Today's target is a carrier domain-containing protein from unclassified Richelia, and the stretch modelled may be one domain of a longer chain. Carrier domains hold reaction intermediates on a flexible cofactor arm and pass them between enzymes. Its sequence is: MFHLDKNKKSQYNNQLNSFSRYSRPSLSNSYAAPTNDLEKQITEIWQEVLGIAEIGIYDNFYELGGDSLSATRLVSRLRTKFPVDLPLRELLSEAMIPAKQAEMLEQILLSKIEELSEEEVAVLLFSSDQNN

The binder is a nanobody of 120 residues, numbered straight along the chain rather than by an antibody scheme. It started as: QVQLVESGGGLVQPGGSLRLSCAASGFISSNDIMSWVRQAPGEGFEWVSSISHSSVSSDGDSAKGRFTTSRDDAKNTLYLQMSNLQPEDTGVYYCATFRVVNDRVELDSWGQGTQVTVSS

Co-folded model of the target and the binder:
């Protein structure tokens, strides 16, 4: 009597999931490599979330096989890496492309600095001389 | 830590132009924003402009329409092209790197400044 050992099948699948990433699929757009460190960091997070070896900065998250669960994981990882208040509705509806996420993050950073008052700038500069 | 060195200041007549440079030594993190800050004599500090890693700039009210901020990543250098300078633009101009940590702005590094004097 012959039967497939369920434990070996499960062990084989676990090894594949642990050691490999999938190749980038054919997309409507060409591969475009990260052009700066921010884009590199974002594409690295996408690789981790999606399990894909190579992510272009114009790749669409859902065309790569993303879904609502993996999108939630992506947002969580982005918030951990970039400690700014990400606008979730705009992110999920309009910015599920690494280049657009980079643009959104940069705009948030610029706006925070733009909002500084004269007194806040002074405090920041004087505090740098008093650090322990 | 990044070291920042400003240059290009000087004496100029009203309506004149100057180009300031800020040479950075070391790595500038993707979370950092390079900025120009100035202090007029006897006054507080004023944010002049900031520029992102993708060369998108944001200008303060006093700089709009007159100053252009740019960066050269190959030289690791920030520029401020100032035009139509007026006496109220007189001050020390500092290059600074700001970052956001826990939704708050922190200063990472700033330079010694370069003096700009606009007088008739």
């Amino acid at each position: 009597m012959f039967h497939l050992d369920k434990n070996k099948k499960s062990q084989y699948n676990n090894q594949l999931n642990s050691f490999s990433r999938y190749s980038r699929p054919s997309l409507s757009n060409s591969y475009a490599a990260p052009t700066n460190d921010l884009e590199k960091q974002i594409t690295e997070i996408w690789q981790e979330v999606l399990g894909i070896a190579e992510i272009g900065i114009y790749d669409n998250f859902y065309e790569l096989g993303g879904d609502s669960l993996s999108a939630t994981r992506l947002v969580s990882r982005l918030r951990t890496k970039f400690p700014v208040d990400l606008p979730l509705r705009e992110l999920l509806s309009e910015a599920m492309i690494p280049a657009k996420q980079a643009e959104m993050l940069e705009q948030i950073l610029l706006s925070k600095i733009e909002e500084l008052s004269e007194e806040e700038v002074a405090v920041l500069l004087f505090s740098s001389d008093q650090n322990n | 830590q990044v070291q920042l060195v400003e240059s290009g200041g000087g004496l100029v007549q009203p309506g004149g132009s100057l180009r300031l440079s800020c040479a950075a030594s070391g790595f500038i993190s993707s979370n950092d924003i390079m900025s120009w800050v100035r202090q007029a004599p006897g006054e507080g500090f004023e944010w002049v402009s900031s520029i992102s890693h993708s060369s998108v700039s944001s200008d303060g009210d006093s700089a709009k329409g007159r100053f252009t901020t740019s960066r050269d990543d190959a030289k690791n250098t920030l520029y401020l092209q100032m035009s139509n300078l007026q006496p109220e633009d007189t001050g020390v101009y500092y290059c600074a790197t700001f970052r956001v940590v826990n939704d708050r702005v922190e200063l990472d590094s700033w330079g010694q400044g370069t003096q700009v004097t606009v007088s008739s």

The site on the target is mostly helical. At its centre is a greasy strip made by Leu109, Leu110, Ile113, Val121, Leu124 and Leu125. Charged residues surround it, among them Asp37, Glu106, Glu114 and Lys112, and a loop carrying Phe82, Pro83 and Val84 forms one edge. In the starting model, the binder's Ile33, Phe98, Val105 and Leu107 covered the greasy strip, Ser54 hydrogen-bonded to Glu106, and Asp103 formed a salt bridge with Lys112.

Nothing here was measured: the structures are models, and each change in binding is read from how a structure prediction model scored that variant's interface.

The first trial was leucine 107 to glutamine, in the third binding loop, CDR3. In this variant, the bond with the target was predicted to be weaker than in the running best, which therefore stayed as it was. Leu107 had rested against the target's Leu124 and Leu125. Gln107 still touched both and added a hydrogen bond to Ser128. The likely cost was burying a polar side chain among leucines, which one new hydrogen bond did not repay.

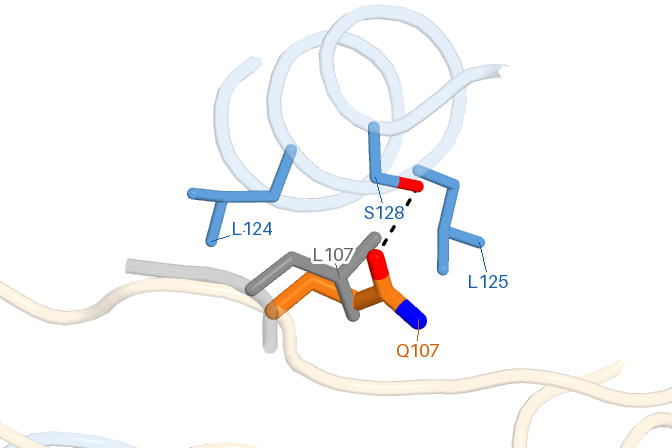
Leucine 107 to glutamine, with the old side chain in gray, the new one in orange, and the target's Leu124, Leu125 and Ser128 in blue. Here and below, any dashes link polar atoms that lie close in one sampled model; the text counts only contacts that most of the models share.

The second trial combined three substitutions: serine 54 to asparagine in CDR2, and valine 100 to leucine and leucine 107 to phenylalanine in CDR3. Together they were predicted to weaken binding to the target severely, and the running best was kept. Before the change, Ser54 bonded to Glu106, Val100 sat against Val84, Leu109 and Lys112, and Leu107 met the two leucines. Afterwards the model could not place any of the three new side chains reliably, so the contacts do not explain the loss, nor say which substitution caused it.

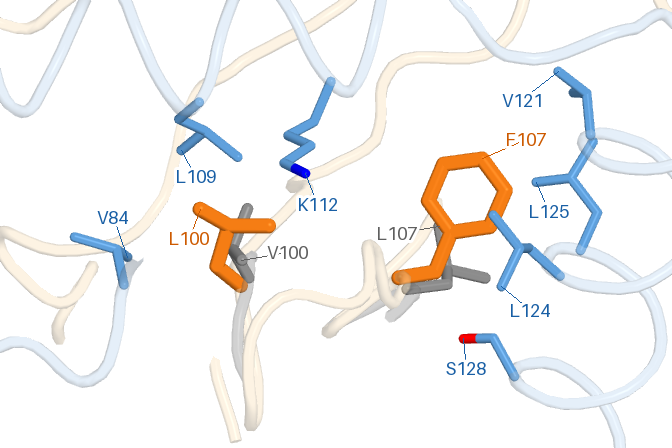
Valine 100 to leucine and leucine 107 to phenylalanine, near the target's Val84, Leu109, Lys112, Leu124 and Leu125.

The third trial was serine 30 to arginine, in CDR1. When it was introduced into the running best, binding to the target was predicted to decline, and the substitution was dropped. Ser30 had touched Leu38 and hydrogen-bonded to Gln41. Arg30 kept the bond to Gln41 and reached Asp37, but gave up Leu38 and came close to Lys81. Repulsion between those two positive charges may have outweighed the attraction to Asp37.

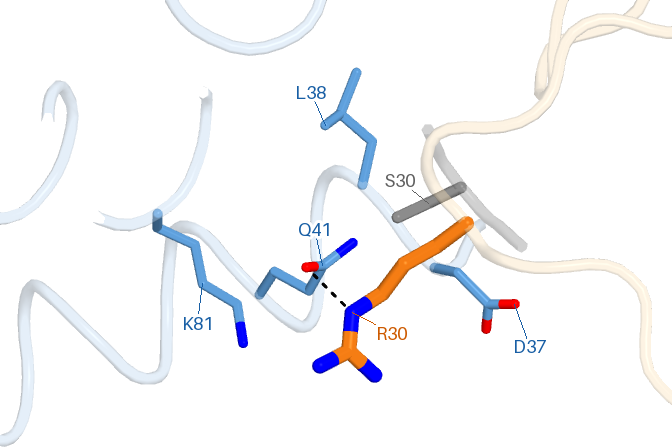
Serine 30 to arginine, near the target's Asp37, Leu38, Gln41 and Lys81.

The fourth trial was asparagine 102 to serine, in CDR3. The binder with this substitution was predicted to bind the target about as avidly as the running best, which was left in place. Asn102 had only grazed Pro83. With Ser102, the two backbones shared a hydrogen bond. The side chain seems to have mattered little at this edge of the site.

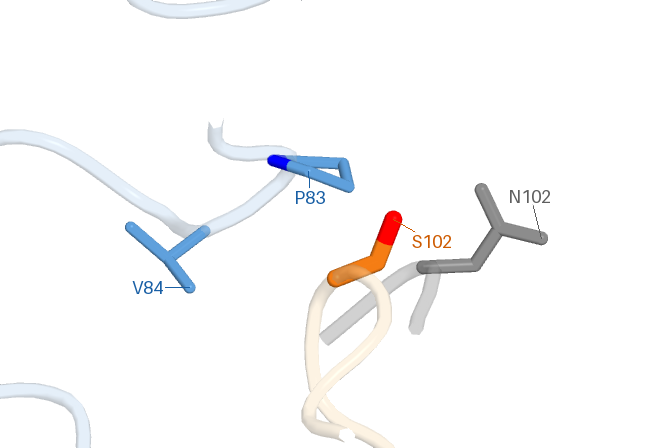
Asparagine 102 to serine, beside the target's Pro83 and Val84.

The fifth trial was phenylalanine 27 to leucine, at the start of CDR1. Compared with the running best, it produced roughly equivalent predicted binding, and was not carried forward. Phe27 had made only slight contact with Asp37, and Leu27 made none that lasted. So little was at stake here that a flat result is unsurprising.

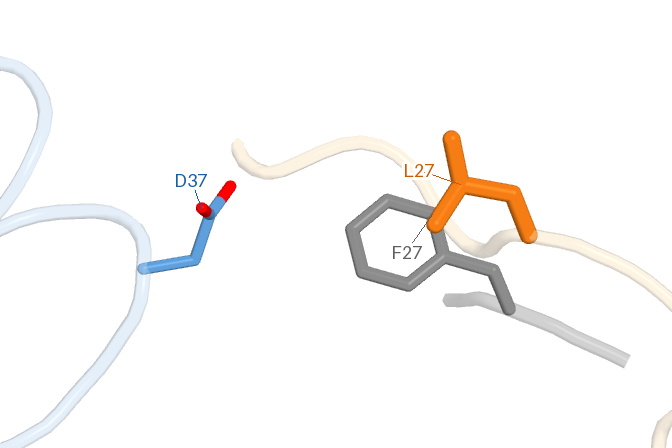
Phenylalanine 27 to leucine, near the target's Asp37.

The sixth trial brought together serine 35 to threonine in CDR1, serine 54 to asparagine in CDR2 and asparagine 102 to arginine in CDR3. With all three made, recognition of the target was predicted to deteriorate, and the running best stood. Residues 35 and 102 kept their faint contacts with Ile113 and Pro83. Ser54 had bonded to Glu106 through both backbone and side chain. Asn54 kept the backbone bond, but its side chain turned to Asn36. Losing the side-chain bond to an acidic residue may have hurt, though the framework's Val37 also lost Val121, and the trial cannot separate the three.

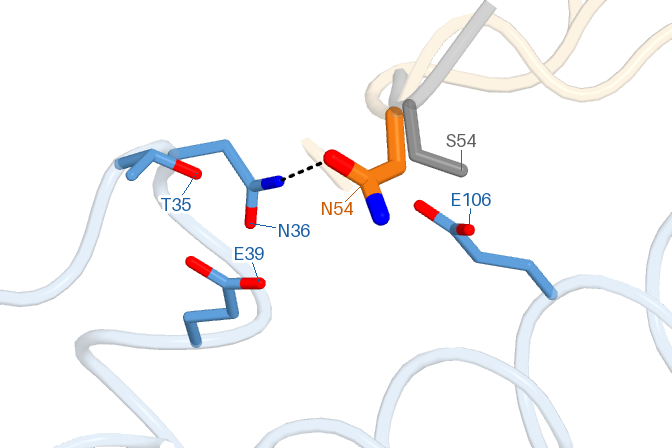
Serine 54 to asparagine, near the target's Thr35, Asn36, Glu39 and Glu106.

The seventh trial took asparagine 102 to arginine alone. In this variant, the bond with the target was predicted to be about as strong as in the running best, which did not change. Arg102 gained a backbone-to-backbone hydrogen bond with Pro83, and the binder's His53 settled against Asn36. As with serine, a new side chain here made little difference, probably because it lies at the margin.

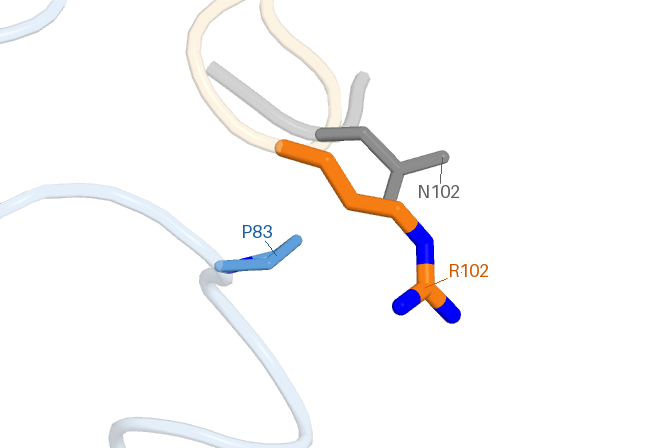
Asparagine 102 to arginine, beside the target's Pro83.

The eighth trial was valine 105 to isoleucine, in CDR3. It was predicted to weaken binding to the target, and the running best was retained. Val105 had nestled against Lys112, Ile113 and Leu116. Ile105 could not be placed with any certainty. The extra carbon may simply have been too bulky for a crowded spot, but the contacts cannot confirm it.

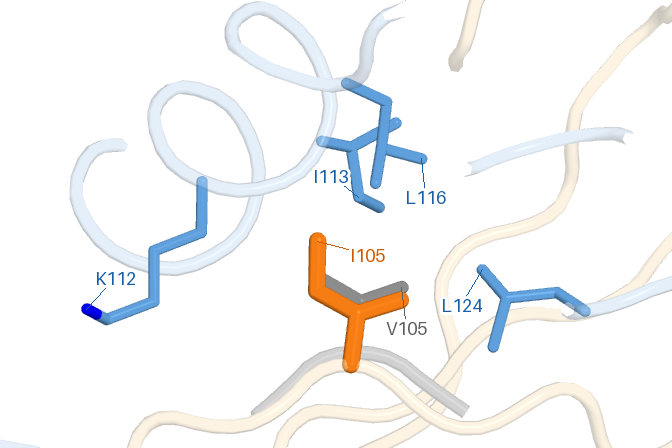
Valine 105 to isoleucine, near the target's Lys112, Ile113, Leu116 and Leu124.

The ninth trial was valine 56 to leucine, in CDR2. When it was introduced into the running best, binding to the target was predicted to improve, so Leu56 was carried forward. Val56 had touched only Leu110. The longer leucine touched Gln107 as well, and that wider greasy contact is the likely source of the gain.

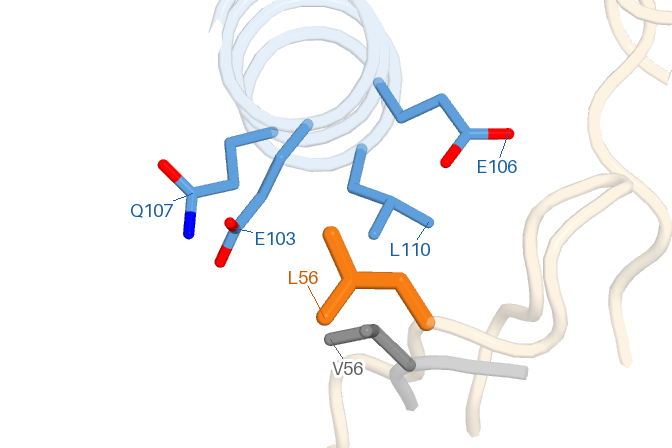
Valine 56 to leucine, near the target's Glu103, Glu106, Gln107 and Leu110.

The tenth trial was asparagine 31 to isoleucine, in CDR1. The binder with this substitution was predicted to bind the target more avidly than the running best, and it became the new one. Asn31 had made only passing contact with Phe82 and Leu109. Ile31 sat firmly against both, and His53 gained a hydrogen bond to the backbone of Asp37. A greasy side chain probably suits these two greasy neighbours better than a polar one.

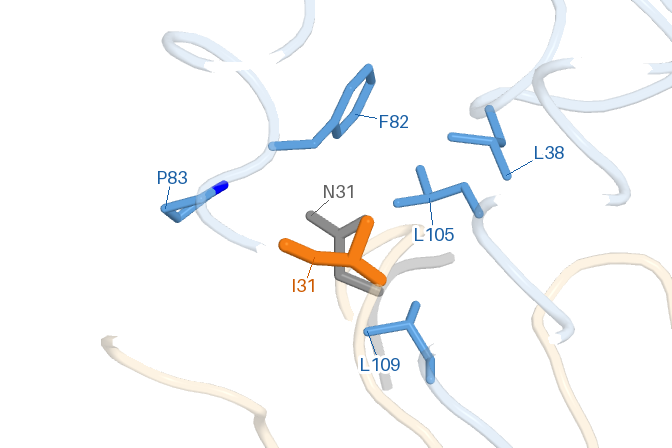
Asparagine 31 to isoleucine, near the target's Leu38, Phe82, Pro83, Leu105 and Leu109.

The eleventh trial was asparagine 102 to glycine. Compared with the running best, it produced looser predicted binding, and was set aside. Gly102 gained the backbone bond with Pro83, yet contacts elsewhere disappeared: the salt bridge from Asp103 to Lys112, and hydrogen bonds from His53 and Trp110. Glycine makes a backbone more flexible, which may have unsettled the loop.

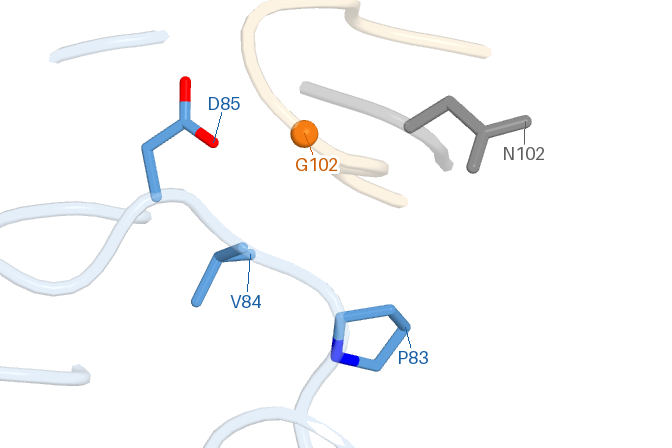
Asparagine 102 to glycine, near the target's Pro83, Val84 and Asp85.

The twelfth trial was serine 35 to threonine, on its own this time. With it made, recognition of the target was predicted to continue essentially unaltered, and the running best remained. Thr35 brushed Ile113 just as Ser35 had. Val37 lost Val121, and Trp110 exchanged its bond to Ser128 for contact with Asn131. One added methyl group at a lightly used position apparently counted for little.

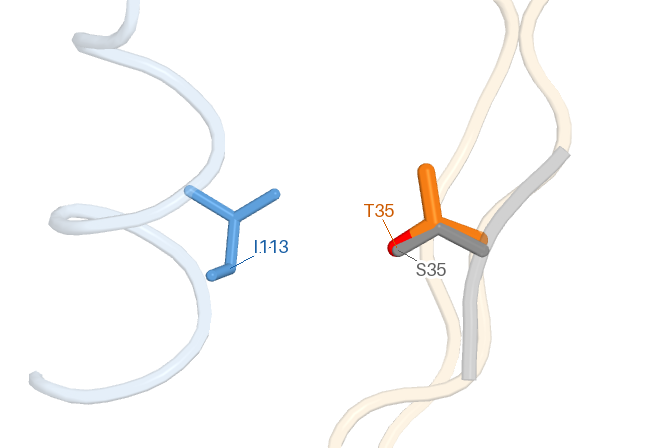
Serine 35 to threonine, beside the target's Ile113.

The thirteenth trial was serine 58 to alanine, at the end of CDR2. In this variant, the bond with the target was predicted to be about as strong as in the running best, which was kept. Ser58 had touched Leu110 and hydrogen-bonded to Glu114. Ala58 kept the first contact and lost the second, so that hydrogen bond was probably worth little overall.

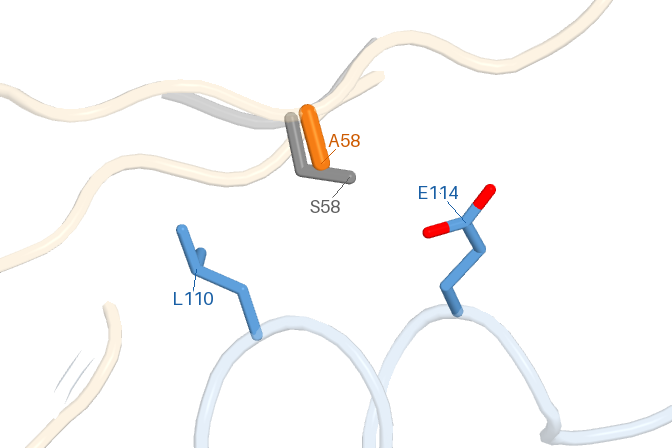
Serine 58 to alanine, near the target's Leu110 and Glu114.

The fourteenth trial joined serine 58 to alanine with valine 100 to leucine and asparagine 102 to glycine. Together they were predicted to strengthen binding to the target, and all three were carried forward. Ala58 now touched Glu114 as well as Leu110. Leu100 kept Leu109 and Lys112 and added Phe82, while Gly102 lay lightly along the loop from Lys81 to Val84. Asp32 gained hydrogen bonds to Asn36 and the backbone of Asp37, although Ser30 lost its contacts and Ile31 let go of Phe82. Leucine's greater reach may have helped, but no trial tested it alone, so the credit stays shared.

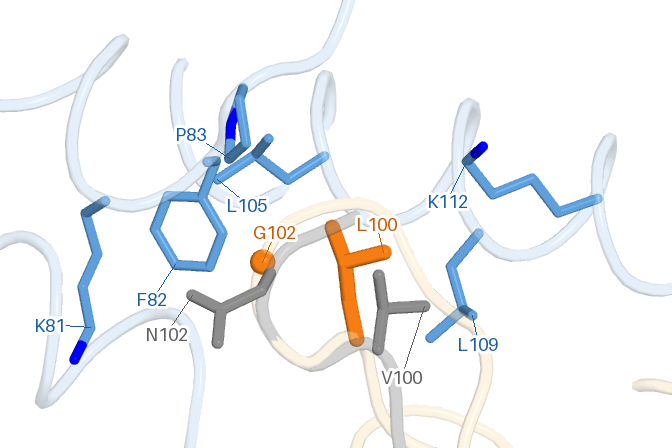
Serine 58 to alanine, valine 100 to leucine and asparagine 102 to glycine, showing the latter two near the target's Lys81, Phe82, Pro83, Leu109 and Lys112, with the old binder laid onto the new pose.

The fifteenth trial combined leucine 56 to tyrosine, phenylalanine 98 to asparagine and aspartate 108 to lysine. With these in the running best, binding to the target was predicted to decline sharply, and none was kept. Tyr56 met Gln107 and Leu110, where Leu56 had met Glu103 and Gln107. Asn98 left Ile113 for Leu125, Lys108 moved from the edge of Ser128 to that of Asp37, and the whole binder shifted, costing Ile33 its hold on Leu110 and Ile113. Replacing a greasy aromatic with a polar side chain may have loosened the core, but the three were never separated.

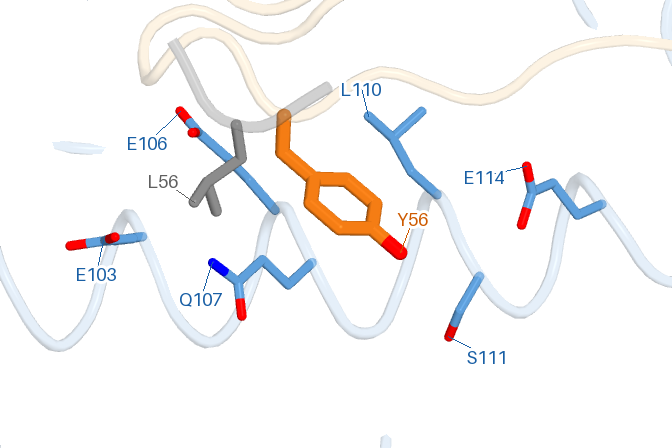
Leucine 56 to tyrosine, near the target's Glu103, Glu106, Gln107, Leu110 and Glu114.

That left the design from the fourteenth trial as the overall best, predicted to bind far better than the start. It carries Ile31, Leu56, Ala58, Leu100 and Gly102: QVQLVESGGGLVQPGGSLRLSCAASGFISSIDIMSWVRQAPGEGFEWVSSISHSSLSADGDSAKGRFTTSRDDAKNTLYLQMSNLQPEDTGVYYCATFRLVGDRVELDSWGQGTQVTVSS

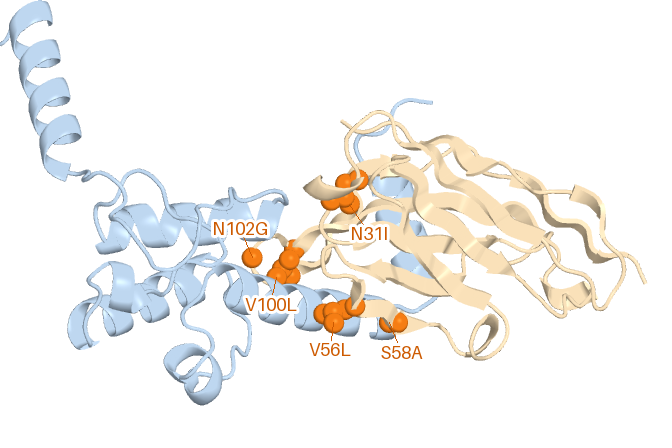
The whole final complex, target in pale blue and binder in pale orange, with the side chains that differ from the start as orange spheres.

So what does this target want from a binder? The predictions favor a greasy centre. Ile33, Phe98, Val105 and Leu107 cover the strip from Leu109 to Leu125. Position 107 favors leucine over glutamine, and position 105 valine over isoleucine, so size matters as well as greasiness. Around that core, leucine at 56 and isoleucine at 31 each helped on their own. Leucine at 100 looks promising, but it appeared in both a failed group and a successful one.

The rim calls for polar partners. Ser54 bonds to Glu106, Asp32 to Asn36 and the nearby backbone, and Arg99 pairs with Asp37. Asparagine at 54 appeared only in losing groups, so it is suspect rather than condemned. Positions 27, 35 and 58 tolerated the single changes tried, as did 102 with serine or arginine. Glycine at 102 lost ground alone, yet was part of a winning group. What the predictions advise against is positive charge at position 30, near Lys81, and, more tentatively, polar replacements for Phe98.